The starting design was a helical minibinder of 64 residues, modelled against a pyridoxamine 5'-phosphate oxidase family protein.

Target sequence: MKLGDYFEKKRGIGVLATANASGEVAIALYARPHAAGGRTIEFIMADRLSRRNLVKNPHAAYLFVERGDGYRGRRLYLTKTGEERDSGRIDALRRTRLGARRRSSGPRFLVSFRVDRVLPLVGPPSGGSRRAGGAGKDVHDGGR

Starting binder sequence: MTPEEEFLEFLKEMVYGGLVPISDEERKEAIELIKEIKEMMKQPGYNPDKVQDLKDEIIEVLNQ

A model of the two together, with the target as the first chain:
């Protein structure tokens, strides 16, 4: 399932992790991101700690826990690729008409991320998941 | 209490308890959204996807 389809279909709670330039970590609740084509997702962010961390340190992680008691979900590893202050797309991205009509009390940023990795929330050992039939493709691909 | 009702109670505690550094205007917005979720959840068979959408908007108001 593509990430955009996943986040539009799954109910749950998300946590975004960011860090400042010194590596001091921060976490906060963040709503499900919006897919922007390819391996890109976007968050709507206020001008607060997480967004300010991302100005100097583009690395983030998003932990999403699906509704229920099955420990289902995903962990996304992210790199910021850009942002747009008060983007005209924000109202259209909000999932409710009431949200699209509300007036924010300050600037909102549409922050774009490349998705570097996707892991399950609680992963079994994945040691055999990439066994490429013993082809050893990576062995001869040293000139990458 | 359903997981959605539990999460709503958690959001109410954060908003009313002042645990999140938001403006008074943002607090009022979050409170109004919480009230809308409560009204929606009073209807038997409410759509949980629409409740999730409203929760997402509250989180957007609160996010740090």
């Amino acid at each position: 399932m593509k990430l955009g389809d996943y986040f539009e279909k799954k109910r749950g709670i998300g946590v975004l992790a960011t860090a400042n330039a010194s590596g001091e970590v921060a976490i906060a609740l963040y709503a499900r991101p919006h897919a922007a084509g390819g391996r890109t997702i976007e968050f709507i962010m206020a001008d607060r700690l997480s967004r300010r961390n991302l100005v100097k340190n583009p690395h983030a992680a998003y932990l999403f826990v699906e509704r229920g008691d099955g420990y289902r979900g995903r962990r996304l590893y992210l790199t910021k690729t850009g942002e747009e202050r008060d983007s005209g797309r924000i109202d259209a991205l909000r999932r409710t008409r009431l949200g699209a009509r509300r007036r924010s009390s300050g600037p909102r940023f549409l922050v774009s991320f490349r998705v570097d990795r996707v892991l399950p929330l609680v992963g079994p050992p994945s040691g055999g998941s990439r066994r490429a039939g013993g082809a050893g493709k990576d062995v001869h691909d040293g000139g990458r | 209490m359903t997981p959605e009702e539990e999460f709503l109670e958690f959001l109410k505690e954060m908003v009313y308890g002042g645990l999140v550094p938001i403006s008074d205007e943002e607090r009022k917005e979050a409170i109004e959204l919480i009230k809308e979720i409560k009204e929606m959840m009073k209807q038997p068979g409410y759509n949980p996807d629409k409740v999730q959408d409203l929760k997402d908007e509250i989180i957007e108001v609160l996010n740090q």

Every structure and effect described here came from computational prediction, not from measurement.

The binder's third helix made up most of the interface. Its acidic residues D49, D53, D56 and E60 faced the target's R11, R32, R94 and R95, while its I59 lay against target L29, Y30 and A31. Beyond that helix, the binder's tail hydrogen-bonded to target R48, L49 and S50. Helix 1 reached target I13 and R67, and helix 2 met target R48 and the stretch from L98 to R108. This design was the first lead, and each trial mutated whichever binder was the current lead.

## Trial 1: L62Y

Binder L62, at the end of helix 3, only grazed target R48. Under L62Y, the predicted interface became weaker, and the mutation was dropped. The variant could not be placed reliably on the target, so its contacts were unknown. One possibility is that an aromatic ring fitted poorly where the helix gives way to the tail.

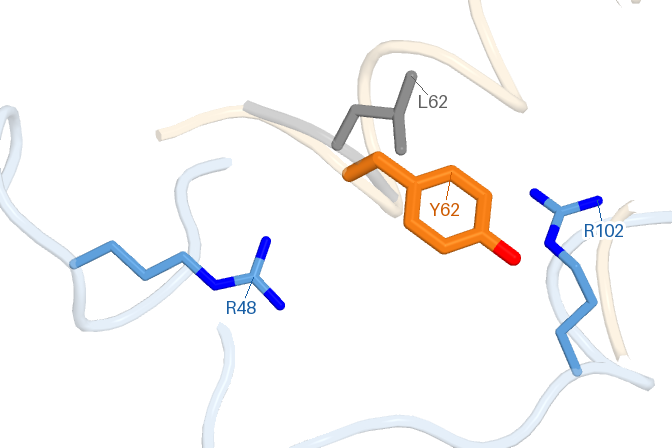
L62Y beside target R48 and R102, with the old side chain in gray, the new one in orange and target residues in blue. In every panel, a dashed line is a polar contact in that particular model; only those that persist from model to model count as bonds in the text.

## Trial 2: E36N/Q52R/E60V

Binder E36 rested on target L98. In helix 3, Q52 lay against target R11 and R32 and hydrogen-bonded to the G12 backbone, while binder E60 touched target I44 and formed a salt bridge with R94. Versus the current lead, E36N/Q52R/E60V was predicted to be the weaker binder and was set aside. No dependable pose emerged. Removing acids and adding an arginine probably suited this positive surface poorly, though no single mutation could be blamed.

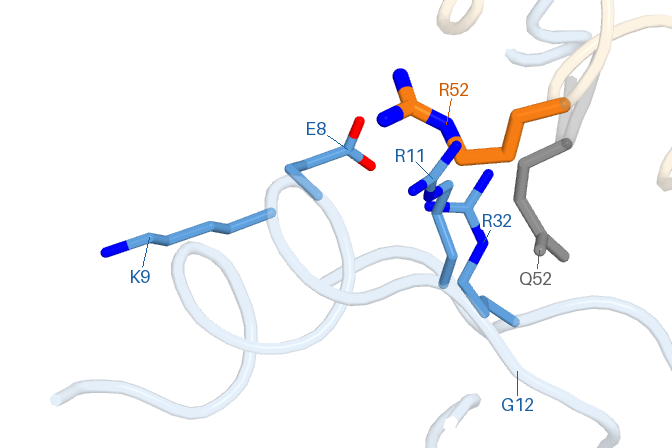
Q52R with target R11, G12 and R32.

## Trial 3: E4V/L33F/E57Q

This trial changed every helix. Binder E4 formed a salt bridge with target R67, and binder L33 and E57 touched target L98 and G99, respectively. With E4V/L33F/E57Q, the target was expected to be held more weakly, so the current lead stayed. The variant's placement was uncertain, but the loss of negative charge was again a plausible cause, as was the bulkier ring at position 33.

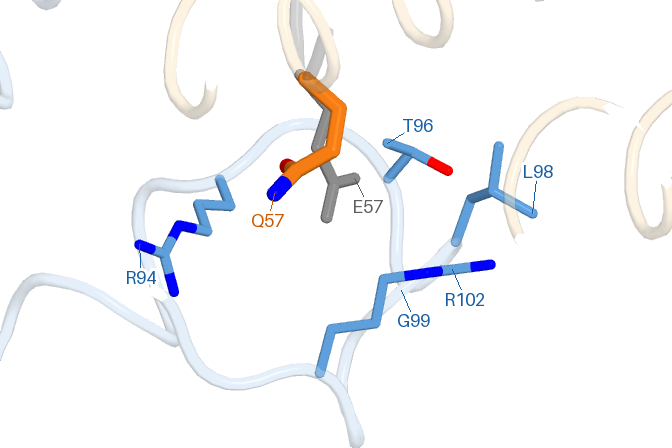
E57Q with target R94, T96, L98 and G99.

## Trial 4: E60F

Here binder E60, which lay against target I44 and paired with R94, was changed alone. Under E60F, the computed interface became far weaker, and the mutation was rejected. There was no trustworthy pose to inspect, but the effect could be assigned to this position. Phenylalanine likely put a rigid, nonpolar ring where the target's arginine favored a polar partner.

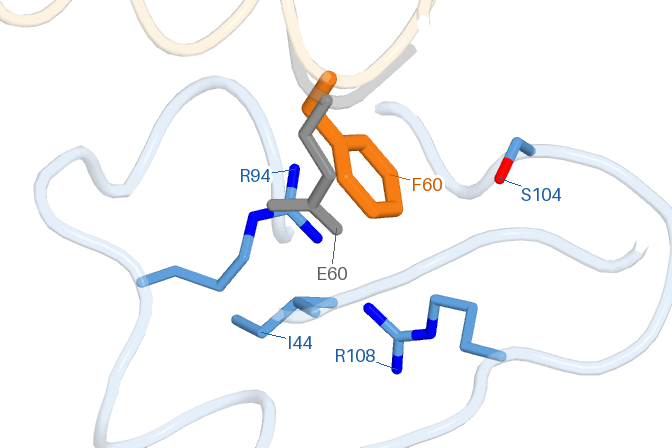
E60F with target I44, R94, S104 and R108.

## Trial 5: P21V/E32M

Binder P21 sat in a loop with no lasting target contact, and E32 in helix 2 just brushed target R102. The P21V/E32M variant was predicted to bind about as well as the current lead and was not carried forward. V21 still had no steady partner, while M32 settled against target L98 and R102. An added contact, in other words, need not improve a design.

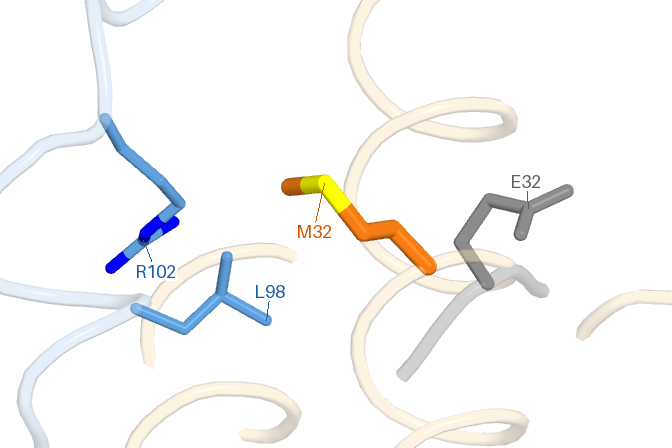
E32M with target L98 and R102.

## Trial 6: E4K/E60R

Both mutations reversed a charge: binder E4 had paired with target R67, and binder E60 with target R94. Had E4K/E60R been adopted, the target would have been held more weakly, according to the prediction. No reliable arrangement was found. Repulsion is the natural inference, since each new positive side chain replaced the partner of a target arginine.

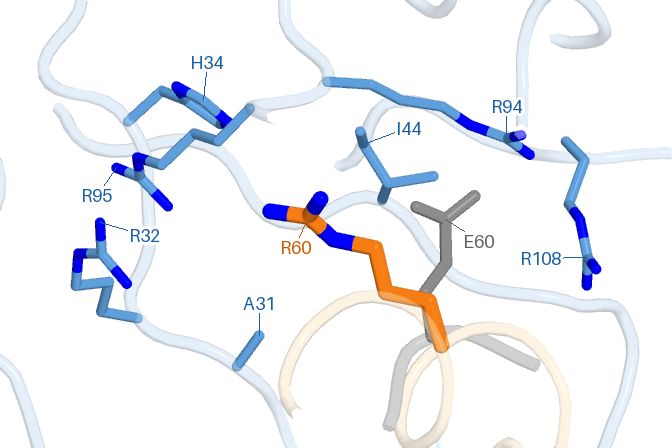
E60R with target R32, I44, R94, R95 and R108.

## Trial 7: N63Q

In the binder's tail, N63 leaned on target Y30 and used its backbone to hydrogen-bond to target R48. Under N63Q, the modelled interface became stronger, and this variant became the current lead.

Q63 kept those contacts, reached target M45 and A46, and hydrogen-bonded to the backbone of target I44 and A46. Glutamine carries the same amide as asparagine on a chain one carbon longer, and that reach probably brought it within range of the target backbone. The gain came even though binder E26 lost its salt bridge to target R108.

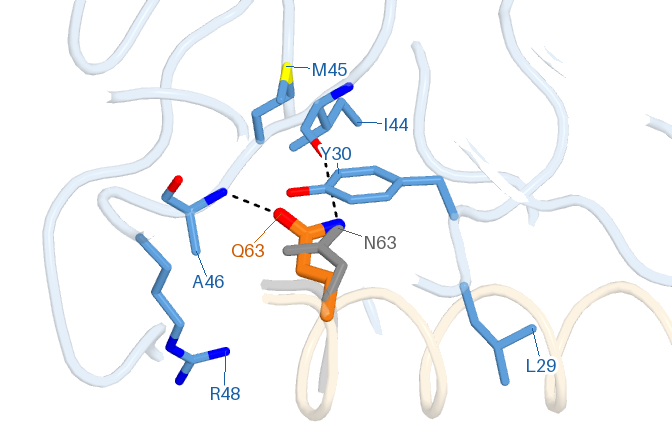
N63Q with target Y30, I44, M45, A46 and R48.

## Trial 8: E32Y/Q63W/Q64V

Binder E32 now paired with target R102, Q63 made the contacts just described, and Q64 bonded through its backbone to target L49 and S50. Versus the current lead, E32Y/Q63W/Q64V was predicted to be a far weaker binder and was discarded. Its position on the target was unresolved. Tryptophan probably could not reproduce the amide's hydrogen bonds, although either of the other mutations may have contributed.

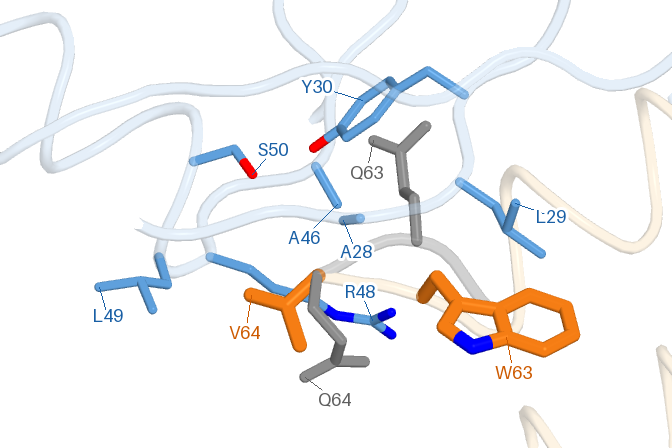
Q63W and Q64V with target Y30, A46, R48, L49 and S50.

## Trial 9: F7L/V61I

Binder F7 in helix 1 touched target I13, and the backbone of V61 in helix 3 hydrogen-bonded to target R48. With F7L/V61I, the target was expected to be held more tightly, and both mutations joined the current lead. L7 and I61 preserved the old contacts, while binder E29 gained a hydrogen bond to the target's R103 backbone. These conservative hydrophobic swaps may have adjusted how the helices sat, but their separate effects were unknown.

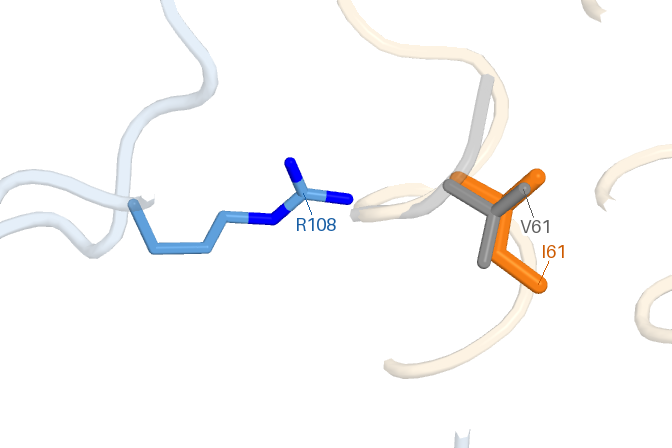
V61I with target R108.

## Trial 10: E25L/E36W/D56E

In helix 2, E25 skimmed target R103 and E36 now paired with target R101. Binder D56 sat against target A31 and bridged R32 and R95. Under E25L/E36W/D56E, the predicted interface became far weaker, and none of the mutations was kept. No credible pose was available. D56E preserves charge but lengthens the side chain, which could have misaligned those salt bridges; replacing the other acids with hydrophobic residues could also have mattered.

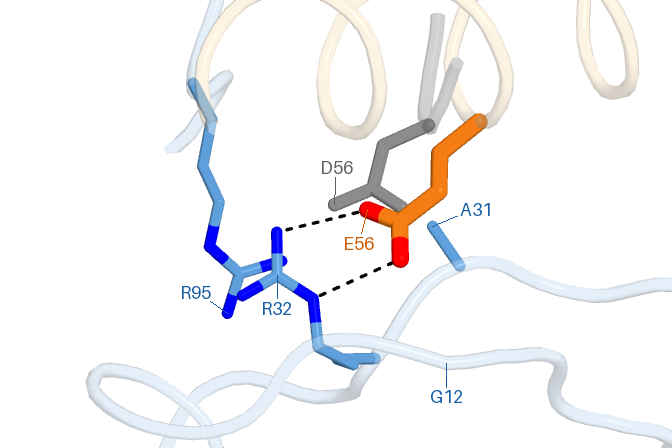
D56E with target G12, A31, R32 and R95.

## Trial 11: L33Q/E36K

Binder L33 rested on target L98, and binder E36 formed a salt bridge with target R101. Versus the current lead, L33Q/E36K was computed to be about an equally good binder and was not retained. Neither new residue kept a steady hold on the target. Losing those contacts at so little cost suggested that this part of helix 2 contributed little.

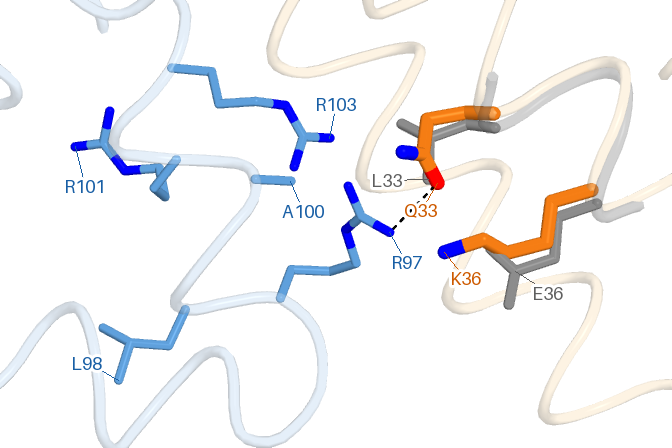
E36K and L33Q with target L98, R101 and R103.

## Trial 12: I31K/I58L

Neither I31 in binder helix 2 nor I58 in helix 3 had a persistent target contact. With I31K/I58L, the target was predicted to be held more tightly, and the pair entered the current lead.

The new side chains also lacked steady target partners, but contacts shifted elsewhere. Binder D56 settled against target R32, and binder E57 and Q63 hydrogen-bonded to the backbone of target R95 and A31, respectively. Q63 gave up its contact with target M45 and its bond to A46, and binder E60 lost a salt bridge to target R108. Altered packing within the binder may have been responsible; direct contacts did not explain the gain.

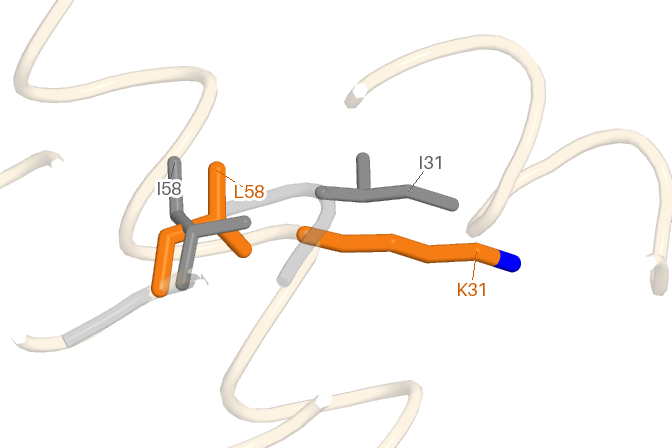
I31K and I58L, with no target residue near enough to be drawn.

## Trial 13: M41I/K55A/E60Q

Binder M41 in helix 2 and K55 in helix 3 had no regular target partners, whereas E60 still touched target I44 and paired with R94. Under M41I/K55A/E60Q, the computed interface became stronger, and all three mutations were carried forward.

I41 and A55 remained without steady contacts. Q60 lay against target A31 and hydrogen-bonded to R94. In helix 1, F10 gained contact with target I13 and L29, and binder M14 with target L29, although some contacts disappeared, including that of binder L54 with target T96. A charge at position 60 was evidently dispensable here, perhaps because glutamine keeps glutamate's shape and can still accept a hydrogen bond. The credit nevertheless belonged to the whole set.

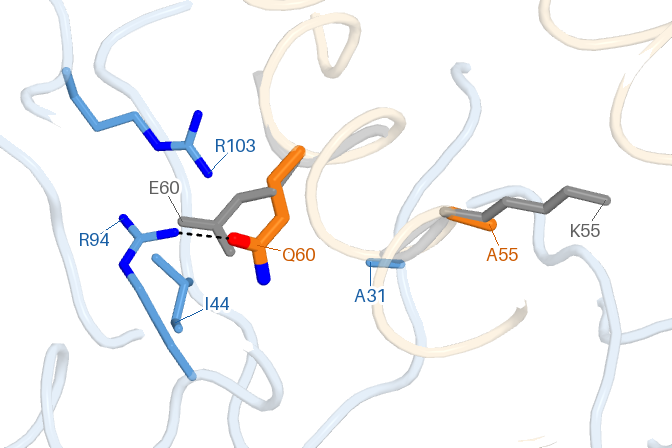
E60Q and K55A with target A31, I44, R94 and R103.

## Trial 14: E32L

By this point, binder E32 had no consistent contact with the target. The E32L variant was predicted to bind about as well as the current lead, which stayed in place. L32 found no partner either. Binder Q60 shifted from target A31 to I44, and binder E57 came to rest on target R94. As in trial 5, position 32 seemed to tolerate a hydrophobic residue without benefiting from it.

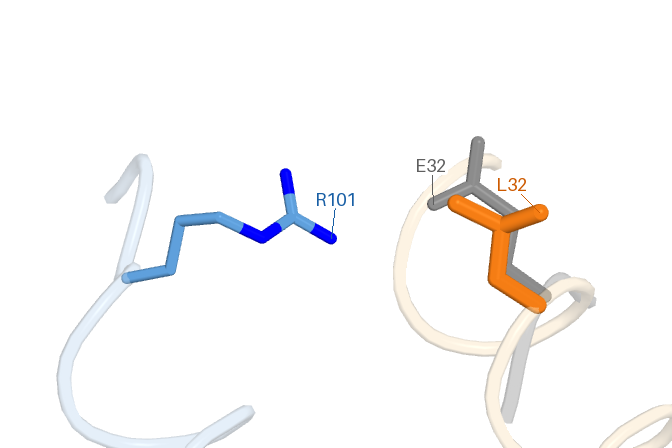
E32L with target R101.

## Trial 15: E25P/D53N

Binder E25 touched target S104, while binder D53 paired with target R32 and lay against R95. With E25P/D53N, the target was expected to be held about equally tightly, and the pair was not adopted. P25 lost its contact, but N53 stayed against R95 and hydrogen-bonded to R32. A similarly sized amide apparently could stand in for the acid.

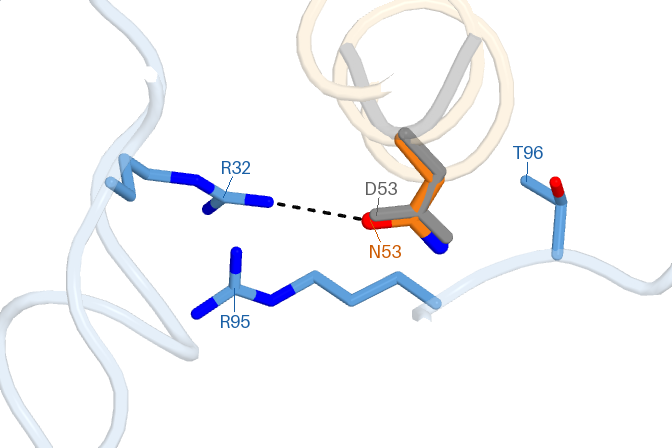
D53N with target R32, R95 and T96.

## Trial 16: E26Q/I59Y

Binder E26 formed a salt bridge with target R48, and binder I59 nestled against target L29, Y30 and A31. Under E26Q/I59Y, the modelled interface became weaker, so the current lead was kept.

Q26 only brushed R48, and Y59 reached target I13 while leaving Y30. Binder L7 lost target I13, and binder I61 lost its bond to target R48, though new contacts appeared, such as binder P3 with target R67. The larger ring may have displaced L7, but its effect could not be separated from the missing salt bridge.

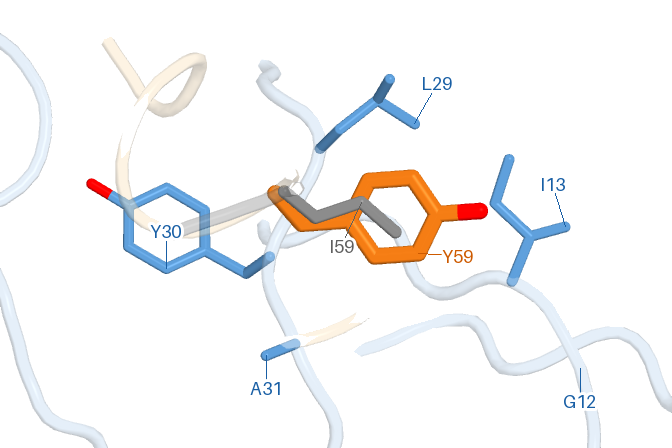
I59Y with target I13, L29, Y30 and A31.

## Trial 17: E25R/Q63E

Binder E25 lay on target S104. Binder Q63 touched target Y30 and hydrogen-bonded to R48 and to the backbone of A31 and I44. Versus the current lead, E25R/Q63E was predicted to be the weaker binder and was dropped.

R25 merely grazed target R103 to S105. E63 lost the bond to I44 while keeping the others, and binder M14 and Q60 slipped off target L29 and A31. Unlike an amide, a carboxylate cannot donate a hydrogen bond to a backbone carbonyl, which may explain the result, along with the added positive charge at position 25.

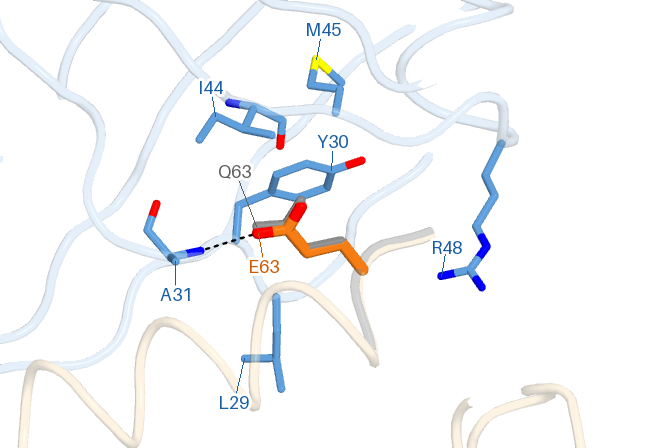
Q63E with target Y30, A31, I44 and R48.

## Trial 18: Q60Y/Q63I

Both binder glutamines made hydrogen bonds, Q60 to target R94 and Q63 to target A31, I44 and R48. With Q60Y/Q63I, the target was expected to be held far more weakly, and the variant was rejected. Y60 lay against target I44 and R108, and I63 against target Y30, M45 and A46, but those hydrogen bonds vanished, as did the one from binder I61 to target R48. Nonpolar contact seemed a poor substitute for this polar network.

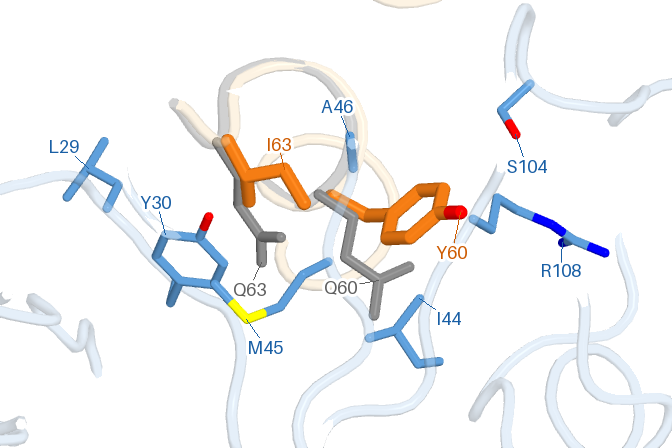
Q63I and Q60Y with target Y30, I44, M45, A46 and R108.

## Trial 19: I61W

Binder I61 engaged the target through a hydrogen bond from its backbone to R48. Under I61W, the predicted interface became far weaker, and the mutation was not kept. W61 retained that bond and pressed against target R102 and R103, while binder E29 gained a salt bridge with R102. These contacts did not explain the loss, though the large ring may have pushed the target's loop into a less favorable position.

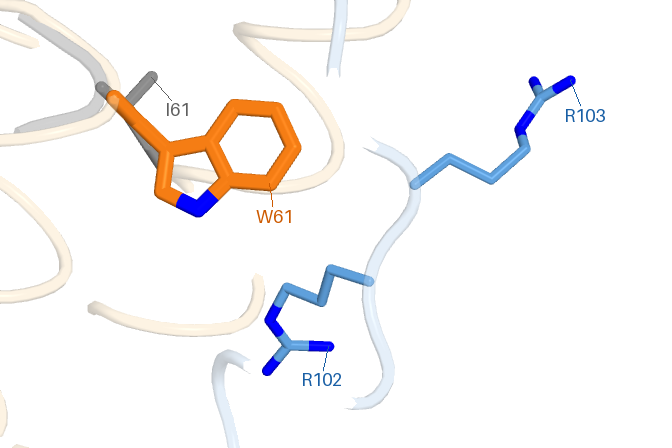
I61W with target R102 and R103.

## The final design and what the target favored

The best design was the one from trial 13, carrying F7L/I31K/M41I/K55A/I58L/E60Q/V61I/N63Q. It was predicted to bind far better than the starting design, and its interface was modelled with confidence.

Final binder sequence: MTPEEELLEFLKEMVYGGLVPISDEERKEAKELIKEIKEMIKQPGYNPDKVQDLADELIQILQQ

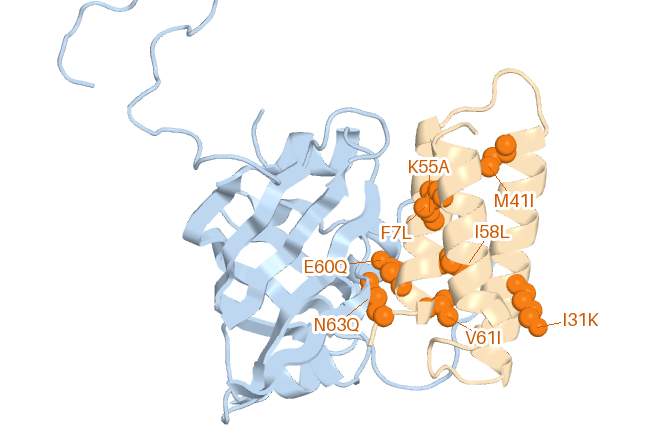
The whole final complex, with the target in pale blue, the binder in pale orange and side chains that differ from the start as orange spheres.

The predictions favored an acidic, polar helix 3 facing the target's arginines, with binder D49, Q52, D53, D56 and E57 meeting target R11, R32, R94 and R95. Binder position 53 tolerated an amide, position 60 suited glutamate or glutamine, and position 63 did best with a glutamine able to reach the target backbone. Beside this polar face, binder L7, F10, M14 and I59 covered target I13 and L29 to A31. Binder E26 and the backbone of I61, Q63 and Q64 held target R48 to S50, while binder positions 32, 33 and 36 appeared to matter less.

The predictions disfavored the aromatic residues tried at binder positions 60, 61 and 62, each of which hurt on its own. With less certainty, because the mutations came in groups, they also argued against arginine at 52 or 60, a longer acid at 56, tyrosine at 59 and loss of the amide at 63.